Student: The target is the small subunit of nitrite reductase (NADH): MENNWIAIGHIDDIPLRGARCVKTPQGKIAVFRTAENEVFAIEDHCPHKGGPLSQGIVHGKAVTCPLHNWVISLESGKALGADEGAVATIDIRNEAGALSIRLTHQMMAAAE
The starting nanobody, numbered straight along the chain, is: QVQLQESGGGLVQAGGSLRLSCAASGTISSFNAAGWYRQAPGKEREFVAAIFGSGGTNYADSVKGRFTISRDNAKNTVYLQMNSLKPEDTAVYYCAVALPGRGRGELTLYWGQGTQVTVSS

Predicted complex (target, then binder):
């Protein structure tokens, strides 16, 4: 299904173990590239105090928030270990290096 | 801030052609991606075509061979050439551009306001 898929660039634009912060009308989305060349997209704010997950340390399929060291699963958006909390995951696809994220109708509305 | 404005829509008979333009208020020569999307009444917005900073292109299967996306950096404009139009191509067409932001690693998505394309049988 092609519904709500928005092209954002190429996987080569993101360093291994790195991220890209995508600003949308509803907020920021962190797009991660793992050492194994997998991509994940989650809301770019830590569940604890809103720290920018796109600036965190990527390890395996997780990211450690730079503010208070919460570890967030890139697959589920959930805090790991004893912490509680989650961020929304955003569907992302990689078609021969071309990256797209799936935005909801509300997420595509123009900012006022 | 970049503002995008689509133009070139209208009413056309099946089999006809239209060229959509997406004009930017600022330079778009450095975009990571630019694309066209369409939304028919009662349906979700769907991907039509994209052009990447490298010049590579991608198309929805439903438009391959009929539609061509291109860019003119001197005019800060992205185009969609639509040939062999069918009634099912009827929709509001939107352009969007992903541009680098001021911060390292930041991208910002910009959307146009849309232009209506109506294809009559």
């Amino acid at each position: 299904m092609e519904n709500n898929w928005i092209a954002i660039g190429h996987i080569d634009d993101i360093p291994l173990r790195g991220a890209r912060c995508v600003k949308t009308p509803q907020g920021k989305i962190a797009v991660f590239r793992t050492a194994e060349n997998e991509v994940f997209a989650i809301e770019d704010h830590c569940p604890h105090k809103g720290g920018p997950l796109s600036q965190g340390i990527v390890h395996g399929k997780a990211v450690t928030c730079p503010l208070h060291n919460w570890v967030i699963s890139l697959e589920s958006g959930k805090a790991l270990g004893a912490d509680e909390g989650a961020v929304a995951t955003i569907d992302i696809r990689n078609e021969a290096g071309a990256l797209s994220i799936r935005l909801t109708h509300q997420m595509m509305a123009a900012a006022e | 801030q970049v503002q995008l404005q689509e133009s070139g829509g209208g009413l056309v008979q099946a089999g006809g052609s239209l060229r959509l333009s997406c004009a930017a208020s600022g330079t778009i020569s450095s975009f990571n991606a630019a694309g066209w999307y369409r939304q028919a009444p009662g349906k979700e917005r769907e991907f039509v075509a994209a052009i990447f900073g490298s010049g590579g292109t991608n198309y929805a299967d439903s438009v391959k061979g009929r539609f061509t996306i291109s860019r003119d950096n001197a005019k800060n404009t992205v185009y969609l050439q639509m040939n062999s139009l069918k009634p099912e191509d009827t929709a509001v067409y939107y352009c969007a551009v992903a541009l680098p932001g001021r911060g390292r690693g930041e991208l910002t998505l910009y959307w146009g306001q849309g232009t209506q394309v109506t294809v009559s049988s």

Tutor: Every structure and outcome here is computed, with binding judged from modelled complexes and not from measurement.

Student: The first trial pairs N58I with L109R. N58, in CDR2, hydrogen-bonds to target E95. L109, in CDR3, rests against target I6 and V22 and shares a backbone hydrogen bond with K23. What happens?

Tutor: The pair ranks far worse, so the start remains the incumbent. The model cannot place the variant reliably. A charge among hydrophobic side chains may be costly, but neither swap is isolated.

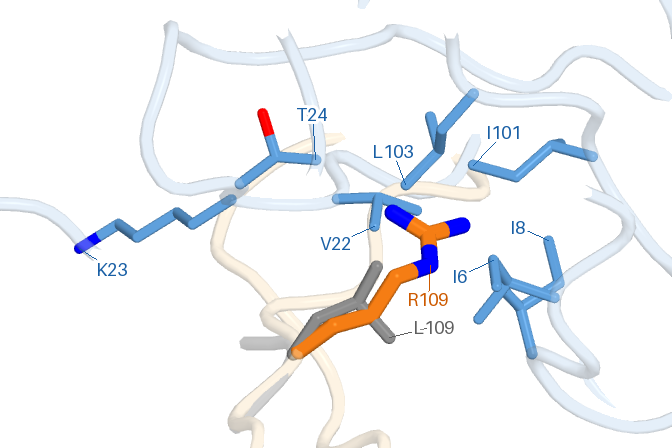
L109R laid onto the earlier pose near target I6, V22 and K23, with the old side chain gray, the new one orange and target residues blue. The close-ups each come from a single predicted structure, whose polar contacts are dashed; the text follows the consensus of the predictions, so the two can differ.

Student: What about F52L? This CDR2 ring lies against target A7, G9 and A98.

Tutor: Predicted affinity is higher, and L52 is carried forward. It keeps G9 and A98 and trades A7 for H10. A smaller, flexible hydrophobic group probably fits this surface more comfortably.

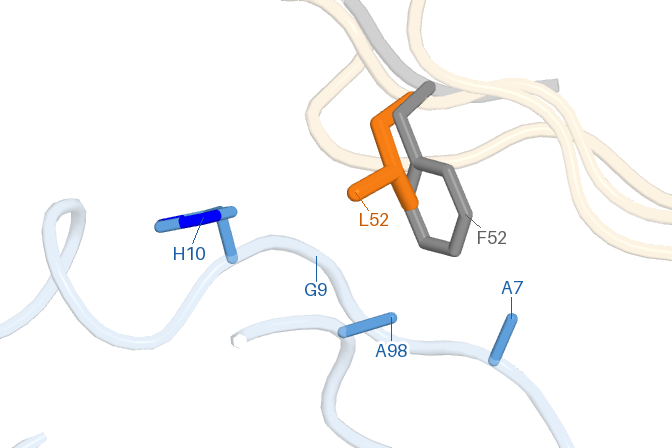
F52L beside target A7, G9, H10 and A98.

Student: And A33V, in CDR1, where the alanine touches target A7 and I8?

Tutor: Computed binding goes down sharply, so A33 stays. Valine adds target G9, but binder L52, A98 and L107 lose their respective contacts with target A98, I8 and V22. The extra bulk may wedge the surfaces apart.

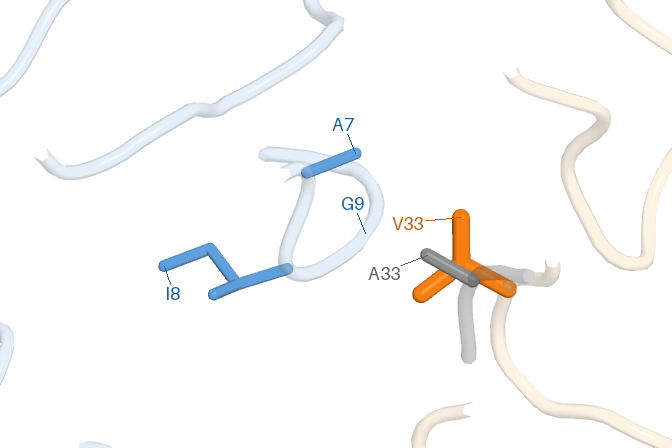
A33V with target A7, I8 and G9.

Student: Next is N58L. In the incumbent, the asparagine only grazes target E95.

Tutor: It is predicted to stabilize the complex and joins the incumbent. Leucine settles against E95, perhaps using the glutamate's nonpolar stem more effectively than asparagine uses its charged tip.

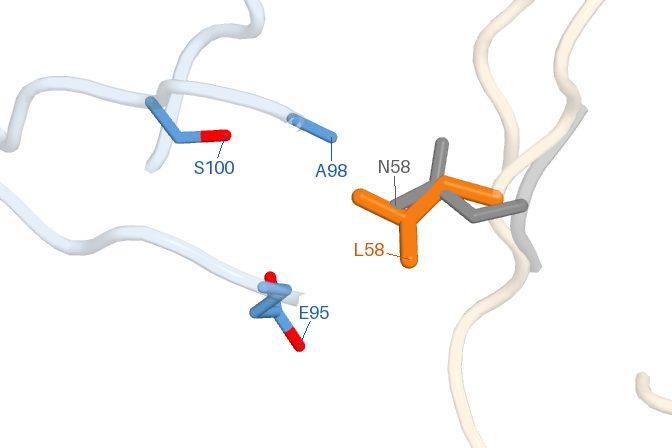
N58L near target E95, A98 and S100.

Student: How does L109Y fare? The leucine now contacts target I6 and keeps its backbone bond to K23.

Tutor: It ranks about level, and L109 stays. Tyrosine keeps both contacts, adds T24 and hydrogen-bonds to the backbone of target A7. Meanwhile binder A98 leaves target I8, and L58 shifts from target E95 to A98. Gains and losses may cancel.

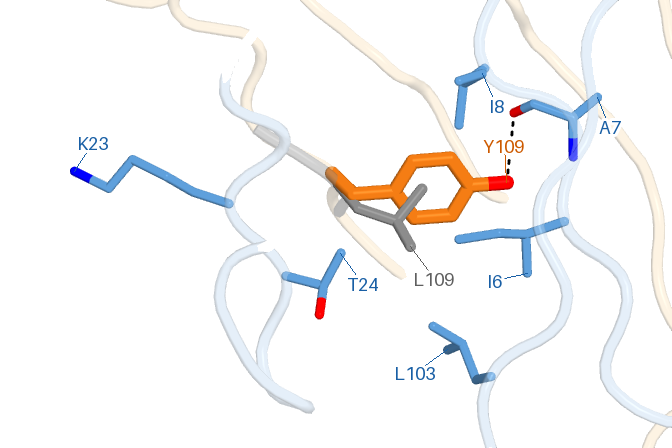
L109Y among target I6, A7, K23 and T24.

Student: What of N32I? This CDR1 asparagine just brushes target I8, G9 and D13.

Tutor: The predicted effect is negative, so N32 stays. Isoleucine brushes those residues and R20, while contacts elsewhere shuffle. Asparagine hydrogen-bonds to D13 in the starting model, so a polar group probably suits this charged neighborhood better.

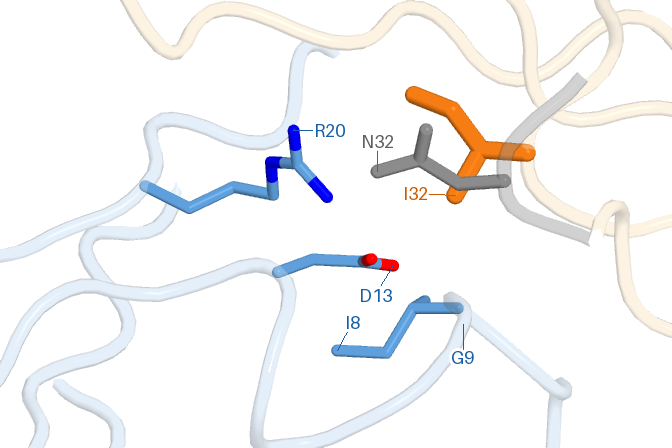
N32I near target I8, G9, D13 and R20.

Student: Now G105Y with T108S, both in CDR3. G105 makes a backbone hydrogen bond with target C21, and T108 leans on K23.

Tutor: Together they rank worse and are dropped. Y105 keeps the backbone bond without adding contacts, and S108 scarcely reaches K23. Losing glycine's flexibility or threonine's methyl group could explain it.

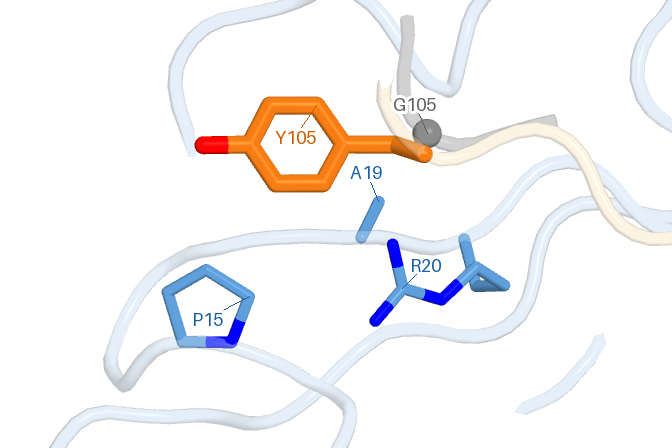
G105Y near target P15, A19 and R20.

Student: What does A33V do with L58 present? The alanine still touches target A7 and I8.

Tutor: Predicted affinity is lower, and A33 is retained. Valine again reaches G9, and the binder's CDR3 again loses contact with target I8 and V22. Binder L107 gains target R20, but E106 loses its salt bridge to K23. Crowding seems likely in both backgrounds.

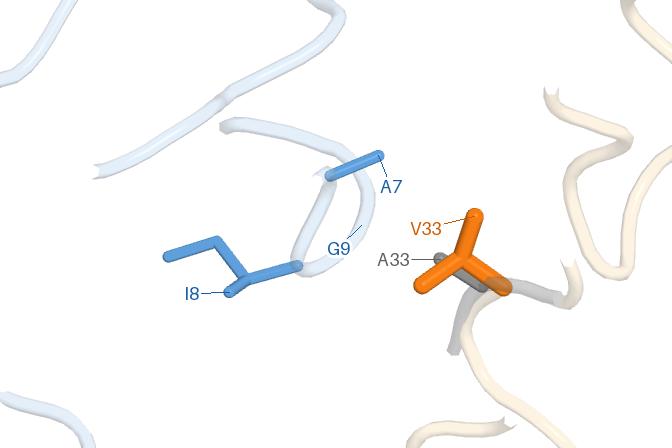
A33V beside target A7, I8 and G9.

Student: And L52N, replacing the leucine that covers target G9, H10 and A98?

Tutor: It is predicted to destabilize the complex severely, so L52 stays. No dependable binding arrangement emerges. Asparagine is close to leucine in size, which suggests that nonpolar character is what matters.

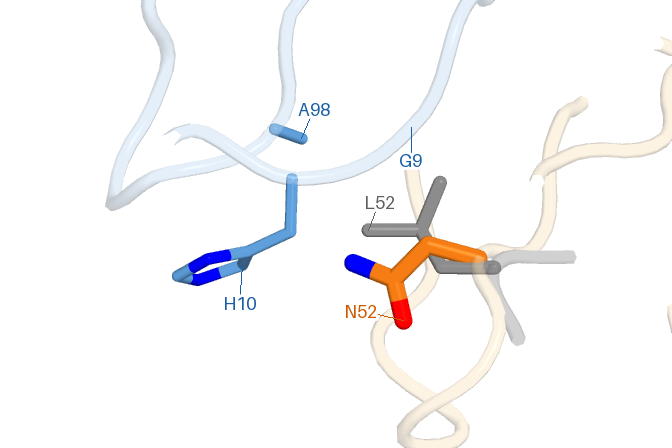
L52N with target G9, H10 and A98.

Student: L58G removes the side chain lying against target E95. What follows?

Tutor: Computed binding goes down, and the incumbent stands. Glycine makes no lasting contact, and framework residues E44, E46 and F47 lose contacts with target N4 and E2. Leucine may help steady that neighboring stretch.

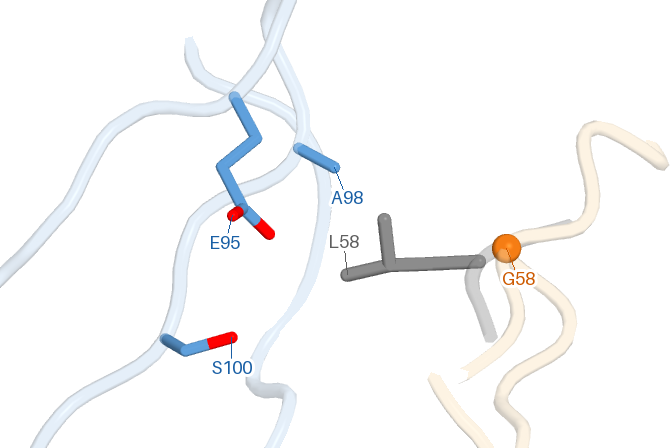
L58G near target E95, A98 and S100.

Student: What if L58F puts a ring where leucine meets target E95?

Tutor: That ranks worse too, and is not kept. Phenylalanine touches target A98 instead of E95. Leucine makes that shift in other models, so the contacts alone don't explain the drop; the rigid ring may fit less well.

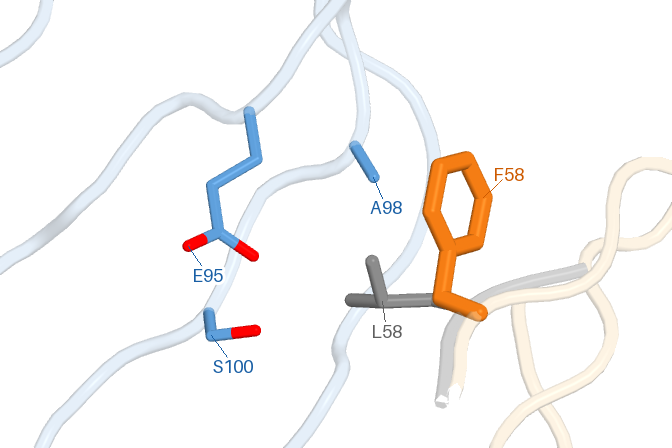
L58F near target E95, A98 and S100.

Student: The next trial combines A98V and L107Y in CDR3. Binder A98 touches target I8, while L107 touches V22 and forms backbone hydrogen bonds with C21 and K23.

Tutor: The predicted effect is positive, and both swaps enter the incumbent. V98 keeps I8. Y107 retains the backbone bonds and leaves V22 to lie against R20 and hydrogen-bond with it. Binder L58 gains target A98 and L109 gains T24, though E106 loses its salt bridge to K23. Tyrosine's ring and hydroxyl suit arginine, and valine may fill space beside I8, but the credit cannot be divided.

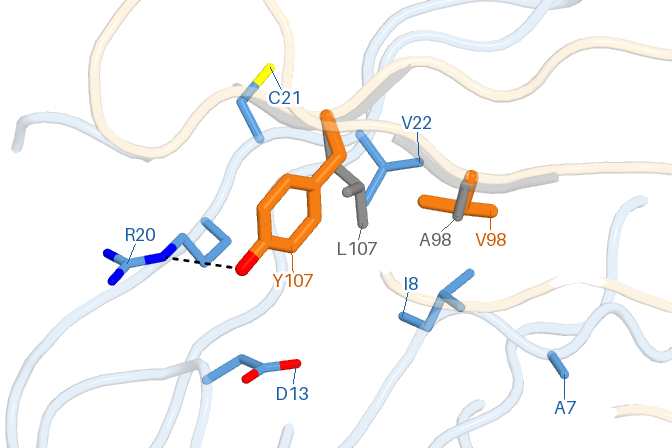
A98V and L107Y with target I8, R20, C21 and V22.

Student: What about L52N with T108Q? L52 covers target G9, H10 and A98, and T108 rests on K23.

Tutor: Predicted affinity falls, so neither is kept. Q108 holds K23 and adds a hydrogen bond to its backbone, but N52 retains only a glancing contact with H10. Given its earlier result alone, L52N is the likelier cause.

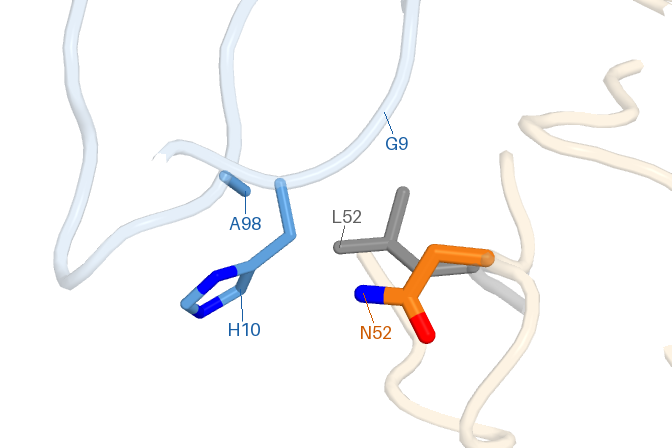
L52N beside target G9, H10 and A98.

Student: And G56S, at a CDR2 glycine with no lasting target contact?

Tutor: The predicted effect is neutral, and G56 stays. Serine makes no lasting contact either, so its hydroxyl presumably faces solvent.

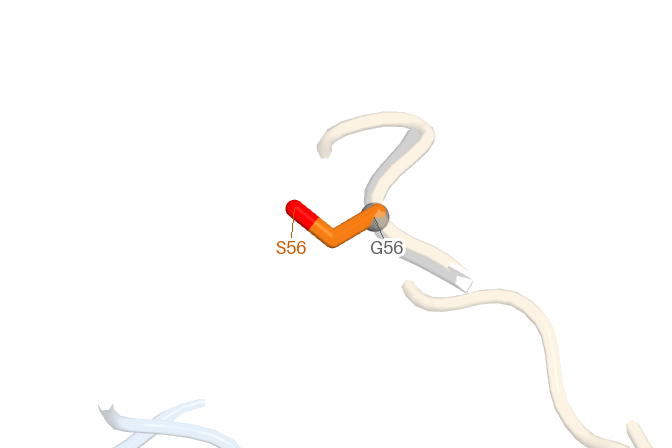
G56S, with no target residue close enough to draw.

Student: How about L99I? This CDR3 leucine also lacks a consistent target contact.

Tutor: Computed binding is essentially unchanged, and L99 stays. Isoleucine likewise remains off the target, so moving the branch point probably matters little.

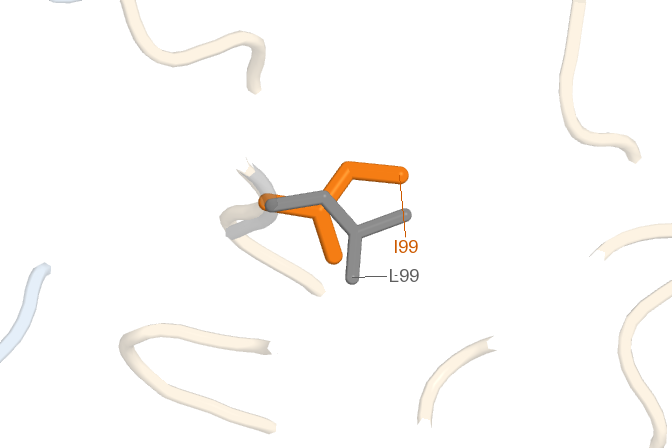
L99I, with no target residue near enough to show.

Student: Now T108D with L109M. T108 leans on target K23, while L109 touches I6 and T24 and bonds to K23's backbone.

Tutor: The pair ranks about the same, leaving the incumbent in place. Methionine keeps leucine's contacts and adds target L103. Aspartate hardly meets K23, despite their opposite charges. Binder N32 and Y107 lose their hydrogen bonds to target D13 and R20, perhaps offsetting the added packing.

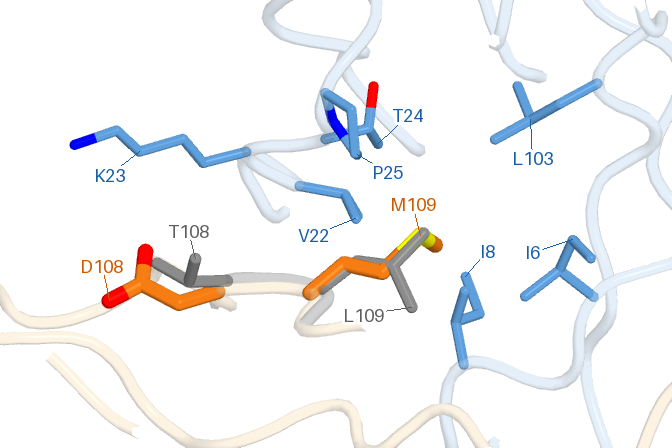
T108D and L109M near target I6, K23, T24 and L103.

Student: What comes of A33Q with L109D? A33 touches target A7 and I8, and L109 touches I6, T24 and the backbone of K23.

Tutor: Computed binding drops steeply, and both are discarded. The model finds no convincing placement. Glutamine may crowd a tight site, and aspartate may bury a charge, but their effects cannot be separated.

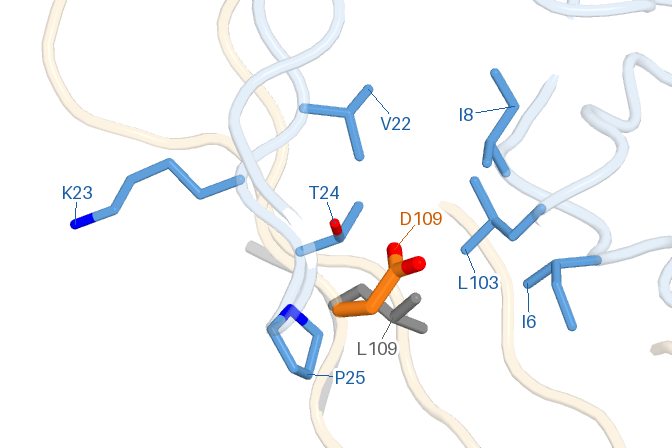
L109D laid onto the earlier pose near target I6, K23 and T24.

Student: Which design is best overall?

Tutor: The one carrying F52L, N58L, A98V and L107Y, which ranks far better than the start and has a confidently predicted interface: QVQLQESGGGLVQAGGSLRLSCAASGTISSFNAAGWYRQAPGKEREFVAAILGSGGTLYADSVKGRFTISRDNAKNTVYLQMNSLKPEDTAVYYCAVVLPGRGRGEYTLYWGQGTQVTVSS

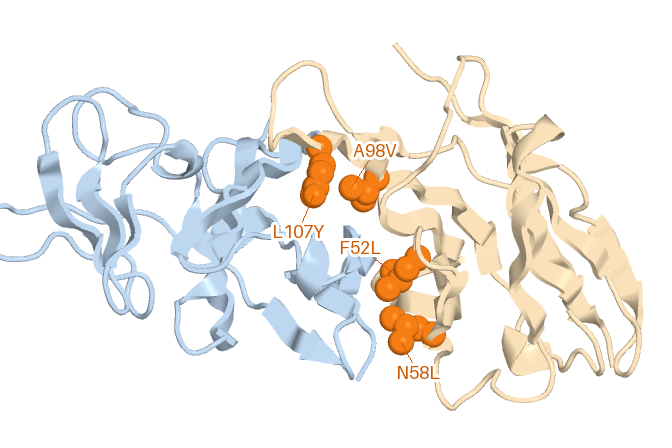
The final complex, with the target pale blue, the binder pale orange and the changed side chains as orange spheres.

Student: So what does this target want from a binder?

Tutor: The predictions favor CDR3 pairing its backbone with target C21 and K23 through binder positions 105, 107 and 109. Framework residues, untested by these swaps, hold the target's N-terminal stretch: Y37 and W111 against I6, and residues 44 to 47 along E2 to N4.

Around that core, they favor leucine at binder 52, over target G9, H10 and A98, and leucine at 58, near target E95 and A98. Binder V98 against target I8 and Y107 against R20 are favored as a pair. Position 33 does best with small alanine, and 32 with polar asparagine facing target D13. Position 109 accepts leucine, tyrosine or, alongside D108, methionine, while 56 and 99 tolerate the modest swaps tried.

The predictions disfavor bulk at 33, asparagine at 52, isoleucine at 32, glycine or phenylalanine at 58, and G105Y with T108S. Charge at 109 also looks risky, though it appears only alongside other swaps.